# Designing a nanobody against a Bacillales FMN-dependent NADH:quinone oxidoreductase

Target oxidoreductase sequence: MNILQLMAHPDYNNQKRAANRLADVALETLQEKLNGQGTIEVLNIYDPNNFIPQITADTLNFTNPNEMSAERLKNHEAQYKLIKQWKSADYIYIYMPLHNWNVPAKFKDYLDNILTARETFKYTETGSVGLMSDETTKVTFILTSGSEYDTNYRYVNLDIAPQYMRGVLHMMGINQMKLIRAQGLDIFTNDKEEIMKSAEKELVGYINSQSF

Starting nanobody, numbered sequentially along the chain: QVQLQESGGGLVQAGGSLRLSCAASGRTFSINAMGWFRQAPGKEREFVAAILWLGRYKKYVDSVKGRFTISRDNSKNTVYLEMNSLKPEDTAVYYCGAIVKRTPKIYLEELYDYWGQGTQVTVSS

Every structure here, and every verdict on whether a swap strengthens or weakens binding, is computed rather than measured.

## 1. R102Q

Q: Binder R102 lies in CDR3, with no contacts to assign because the starting design has no reliable placement on the target. What is the expected outcome of R102Q?

A: Binding is likely improved, and this variant becomes the incumbent. Q102 hydrogen-bonds to target Q5, D24 and the A23 backbone, and rests against M7, A23, L27 and V42. A shorter, neutral side chain probably suits this largely hydrophobic patch while still reaching its polar rim.

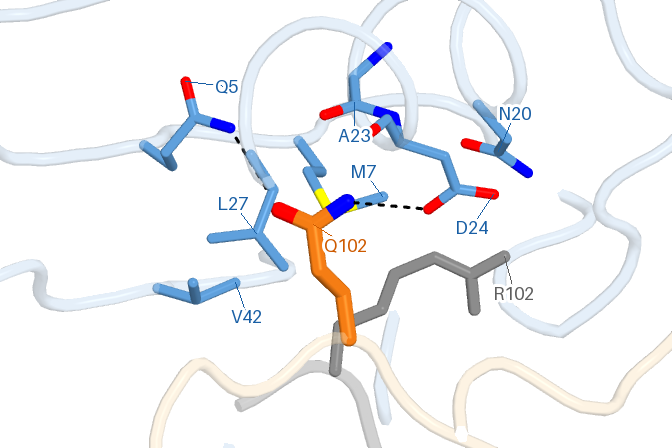
R102Q, with the old side chain gray, the new one orange, and target residues including Q5, M7, A23, D24, L27 and V42 blue. In every panel, a dashed line is a polar contact in that particular model; the text follows the consensus of the predictions, so the two can differ.

## 2. Y57H

Q: Binder Y57, in CDR2, touches target Q31 and hydrogen-bonds to E28 through its own backbone. How does Y57H rate?

A: Very harmful, most likely. The variant has no dependable pose. Histidine has the same backbone, so the smaller, more polar ring is the probable cause.

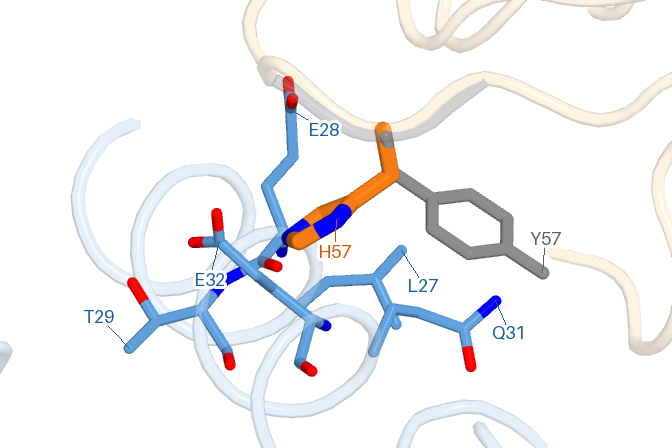
Y57H overlaid on the earlier pose, near target E28, Q31 and E32.

## 3. L54I

Q: Binder L54, in CDR2, lies against V25 and E28 on a target helix, and its backbone bonds to E28. Would you expect L54I to help engagement?

A: No, it is predicted to hinder it severely, leaving the placement uncertain. Isoleucine branches closer to the backbone, which this version of the loop may accommodate poorly.

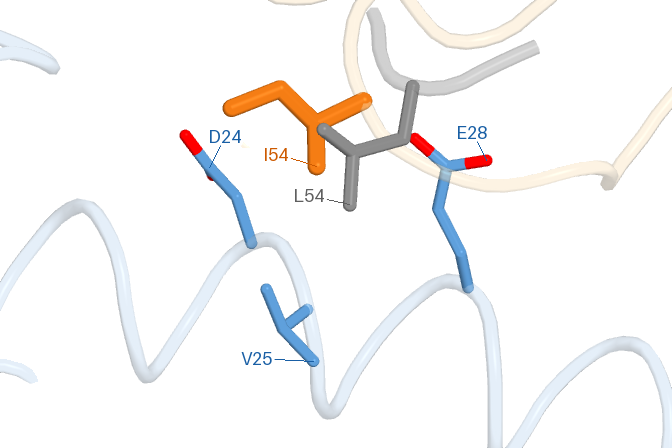
L54I overlaid on the earlier pose, near target D24, V25 and E28.

## 4. S30D

Q: Binder S30, in CDR1, contacts N13 in a target loop. Should S30D bind worse than the incumbent?

A: Yes, far worse by prediction, with no settled pose. The added charge may be unwelcome, but the N13 contact alone does not explain the loss.

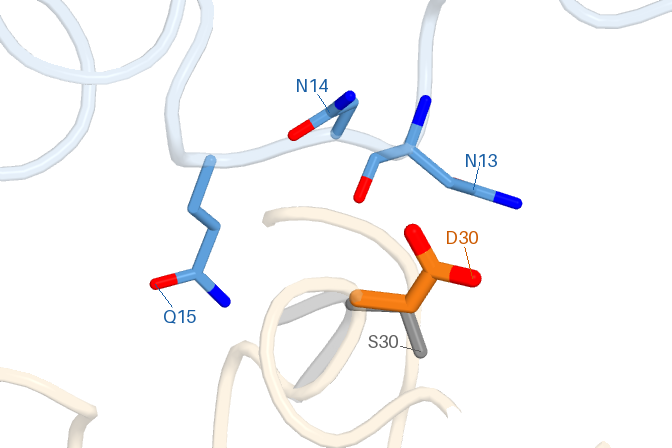
S30D beside target N13, N14 and Q15.

## 5. L52I

Q: Binder L52, in CDR2, leans on target L27 and E28. What would you expect from L52I?

A: Expect much weaker binding. No convincing complex emerges. Size and hydrophobicity hardly change, so side-chain shape seems to matter here.

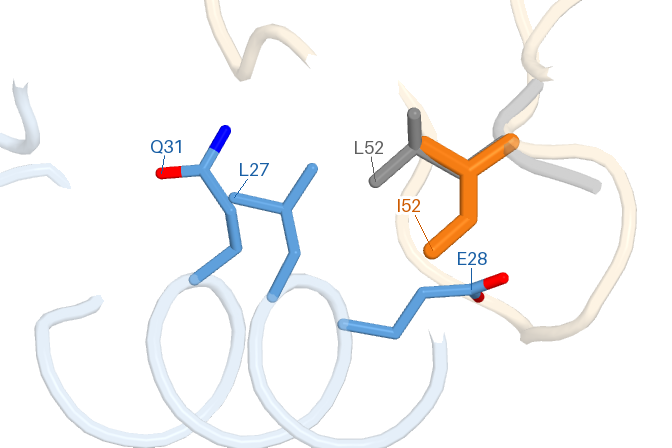
L52I overlaid on the earlier pose, near target L27, E28 and Q31.

## 6. Y57T

Q: Binder Y57 meets target Q31 and makes a backbone hydrogen bond to E28. Is Y57T an upgrade?

A: No, it is a large predicted downgrade, and the binder cannot be placed reliably. Threonine keeps a hydroxyl but probably cannot fill the space left by the ring.

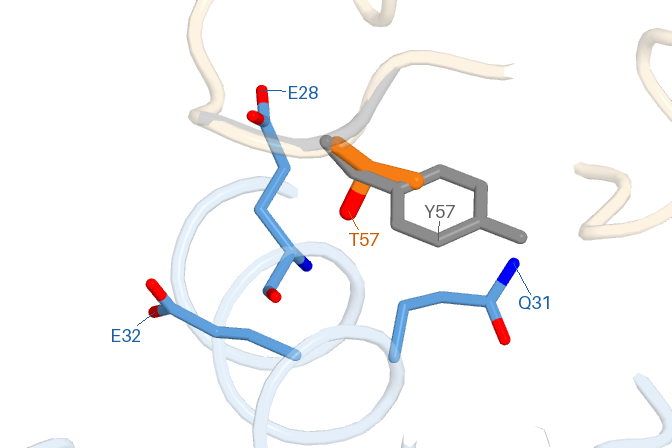
Y57T overlaid on the earlier pose, near target E28, Q31 and E32.

## 7. L52E

Q: Binder L52 offers a nonpolar surface to target L27 and E28. How should L52E compare with the incumbent?

A: Binding is likely much impaired, and the pose becomes uncertain. A carboxylate would plausibly repel target E28 and pair poorly with hydrophobic L27.

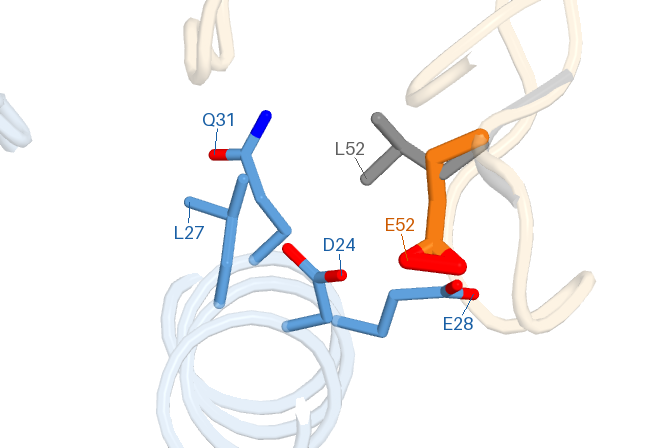
L52E overlaid on the earlier pose, near target D24, L27, E28 and Q31.

## 8. Y57L

Q: Aromatic binder Y57 sits against target Q31, with its backbone bonded to E28. How does Y57L rate?

A: Strongly harmful, most likely, with no trustworthy pose. Hydrophobicity alone seems a poor substitute for tyrosine's broad, flat ring.

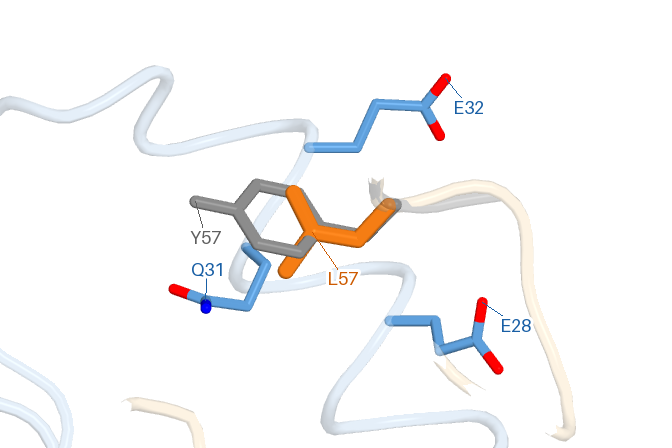
Y57L overlaid on the earlier pose, near target E28, Q31 and E32.

## 9. L52G

Q: L52G removes the binder side chain that touches target L27 and E28. Would you expect it to help engagement?

A: Yes, it is predicted to help, making R102Q+L52G the incumbent. G52 only grazes target E28. Binder Q102 also trades its earlier hydrogen bonds for ones to target Q15 and the backbones of N20 and D24.

Since isoleucine and glutamate both fare badly, this spot may be crowded. Glycine's small size and flexibility could let the loop settle more comfortably, outweighing the lost contact.

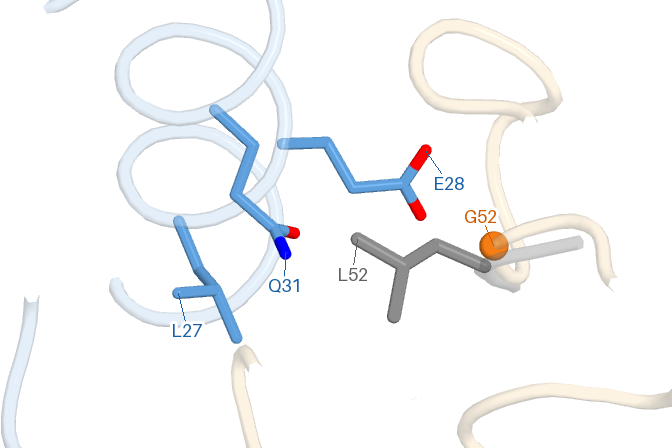
L52G beside target L27, E28 and Q31.

## 10. R56S

Q: Binder R56, in CDR2, forms a salt bridge with target E32 and meets E28 through packing and a backbone hydrogen bond. Should R56S bind worse than the incumbent?

A: Yes, it is expected to be far worse, and no clear pose remains. Serine lacks both the reach and the charge for that salt bridge, which probably explains the drop.

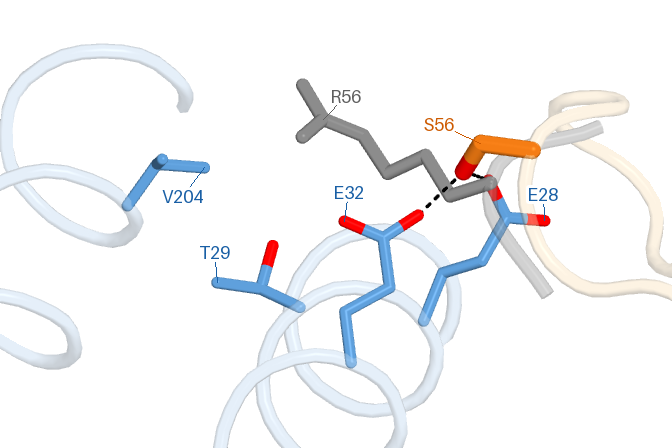
R56S beside target E28, T29, E32 and V204.

## 11. L54I

Q: Binder L54 still touches target V25 and E28 and bonds to E28 through its backbone. What would you expect from L54I on the present incumbent?

A: Expect stronger binding, probably. R102Q+L52G+L54I becomes the incumbent. I54 keeps leucine's contacts and adds target D24. Binder R56 gains packing against target T29 and E32, and binder Y57 against E28, although Q102 loses the hydrogen bonds it acquired with L52G.

The same swap fares badly in variant 3, and L52G is the only sequence difference. Glycine may give the loop the freedom to fit isoleucine's branch.

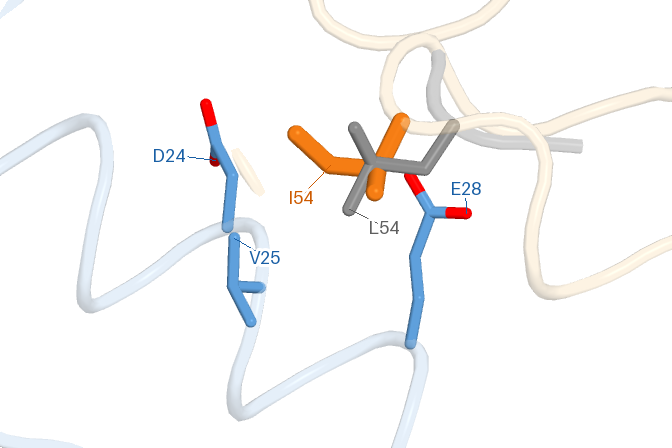
L54I beside target D24, V25 and E28.

## 12. Y57H

Q: Binder Y57 now rests on both target E28 and Q31, retaining its backbone bond to E28. Is Y57H an upgrade here?

A: No, it is again a steep predicted downgrade with no reliable pose. The neighboring swaps apparently do not make up for the smaller ring.

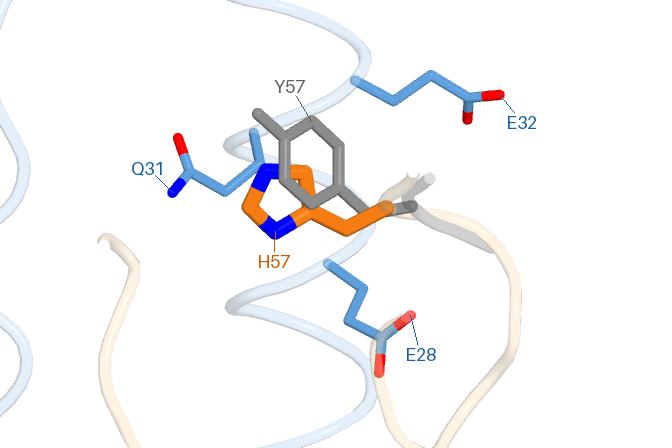
Y57H beside target E28, Q31 and E32.

## 13. R56S

Q: Binder R56 now lies along target E28, T29 and E32, keeping its salt bridge and backbone bond. What is the expected outcome of R56S?

A: Binding is likely much impaired, though a pose survives this time. S56 keeps the backbone bond and adds another hydrogen bond to target E28. That seems too little to replace arginine's packing and its charge pairing with E32.

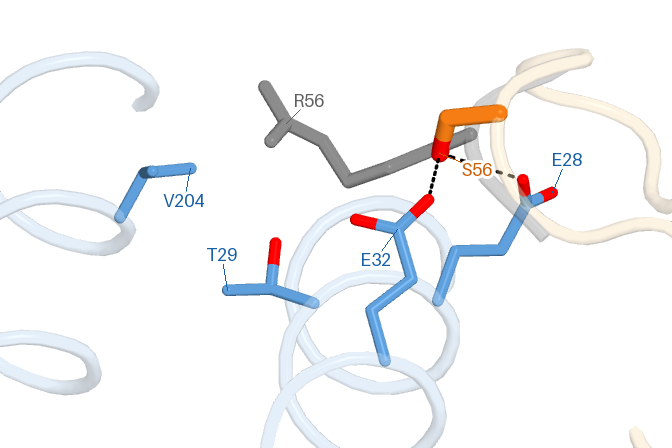
R56S beside target E28, T29, E32 and V204.

## 14. I31K

Q: Binder I31, in CDR1, just brushes target Q15. How does I31K rate?

A: Very harmful, most likely, leaving no credible placement. So slight a contact does not explain this. Lysine might disturb the binder's loop or be repelled by nearby target K16, R17 and R21.

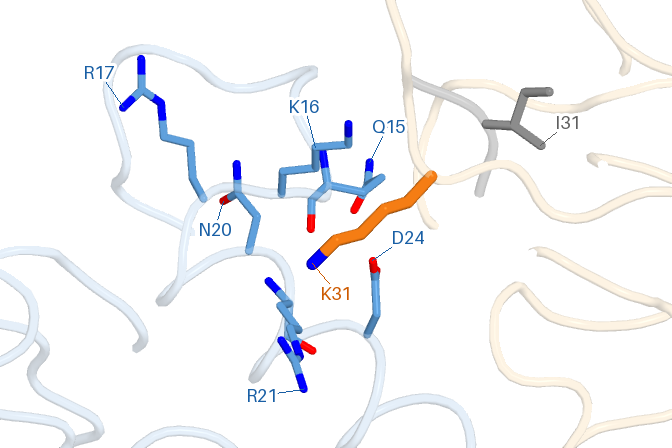
I31K overlaid on the earlier pose, near target Q15, K16, R17 and R21.

## 15. P104V

Q: Binder P104, in CDR3, nestles against target Q31 and I40, and its backbone hydrogen-bonds to Q31. Would you expect P104V to help engagement?

A: No, it is predicted to hinder it greatly. V104 touches the same residues but loses the hydrogen bond, and binder R56 loses its packing against target T29 and E32. Proline's rigid ring probably holds the backbone in a shape that supports the wider interface.

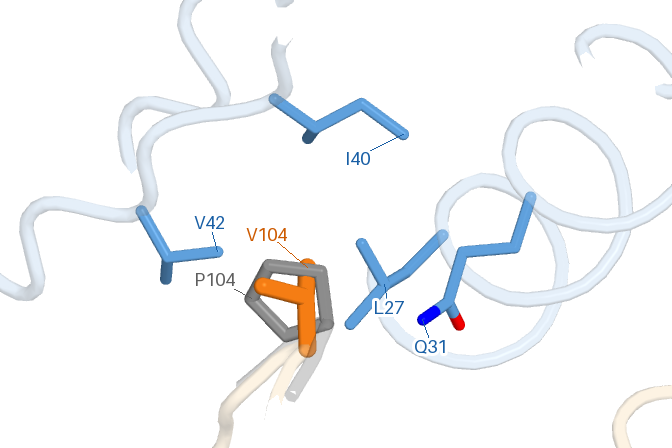
P104V beside target L27, Q31, I40 and V42.

## 16. R56D

Q: Binder R56 contacts target E28 and T29 and pairs its charge with E32. Should R56D bind worse than the incumbent?

A: Yes, far worse in the prediction, with no well-defined pose. Aspartate removes the salt bridge and probably adds repulsion from both target glutamates.

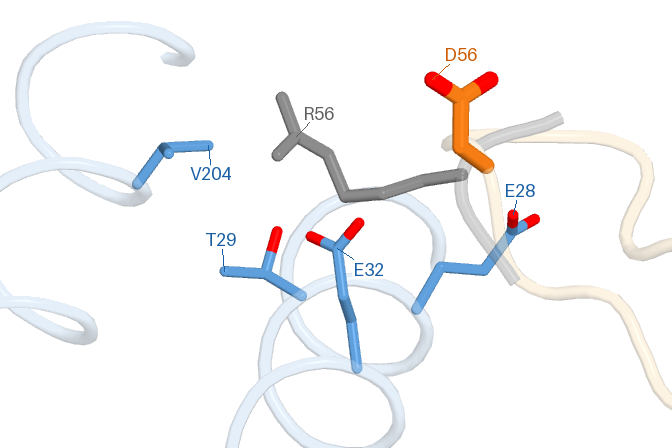
R56D overlaid on the earlier pose, near target E28, T29, E32 and V204.

## 17. Y57W

Q: Binder Y57 sits against target E28 and Q31, with a backbone bond to E28. What would you expect from Y57W?

A: Expect weaker binding, though the loss is smaller than with the other swaps at this position. W57 keeps tyrosine's contacts and reaches target E32, while binder S30 gains contact with target N13. A large aromatic ring seems to preserve the pose, but the contacts do not explain why tyrosine does better.

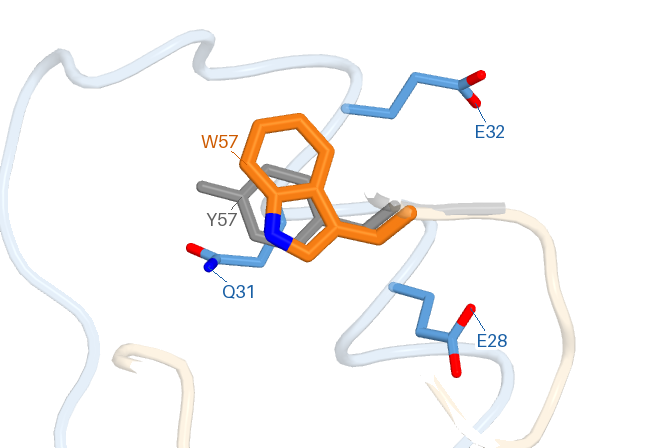
Y57W beside target E28, Q31 and E32.

## What this target wants from a binder

The best design is R102Q+L52G+L54I. It is predicted to bind far better than the start, with moderate confidence in its modelled interface.

Final sequence: QVQLQESGGGLVQAGGSLRLSCAASGRTFSINAMGWFRQAPGKEREFVAAIGWIGRYKKYVDSVKGRFTISRDNSKNTVYLEMNSLKPEDTAVYYCGAIVKQTPKIYLEELYDYWGQGTQVTVSS

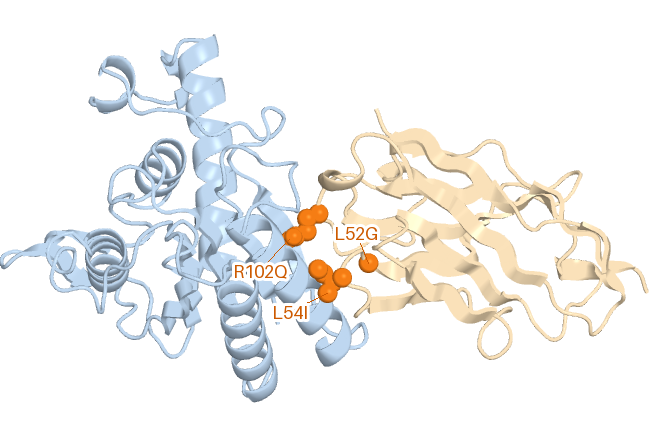
The final complex, with the target pale blue, the binder pale orange and the side chains that differ from the start as orange spheres.

The predictions favor a CDR2 whose backbone, from W53 through Y57, hydrogen-bonds to target E28. Around that anchor they prefer glycine at binder position 52 and, with that glycine present, isoleucine at 54 against target D24, V25 and E28. They also favor a long, positive side chain at 56 to pair with target E32, and tyrosine at 57 against Q31.

In CDR3, they favor neutral glutamine at 102, which in the final model covers target M7, A23, L27 and V42 and hydrogen-bonds to D24. Proline is preferred at 104, against target Q31 and I40. In CDR1, binder F29 touches target N14 and K16 and pairs backbones with Q15, though no variant tests it.

The predictions disfavor acidic swaps at binder positions 30, 52 and 56, lysine at 31, isoleucine at 52, serine at 56, valine at 104 and every replacement tried for Y57. They favor judging each swap in the context of its loop, since extra contacts do not always help and one change can reverse the effect of another.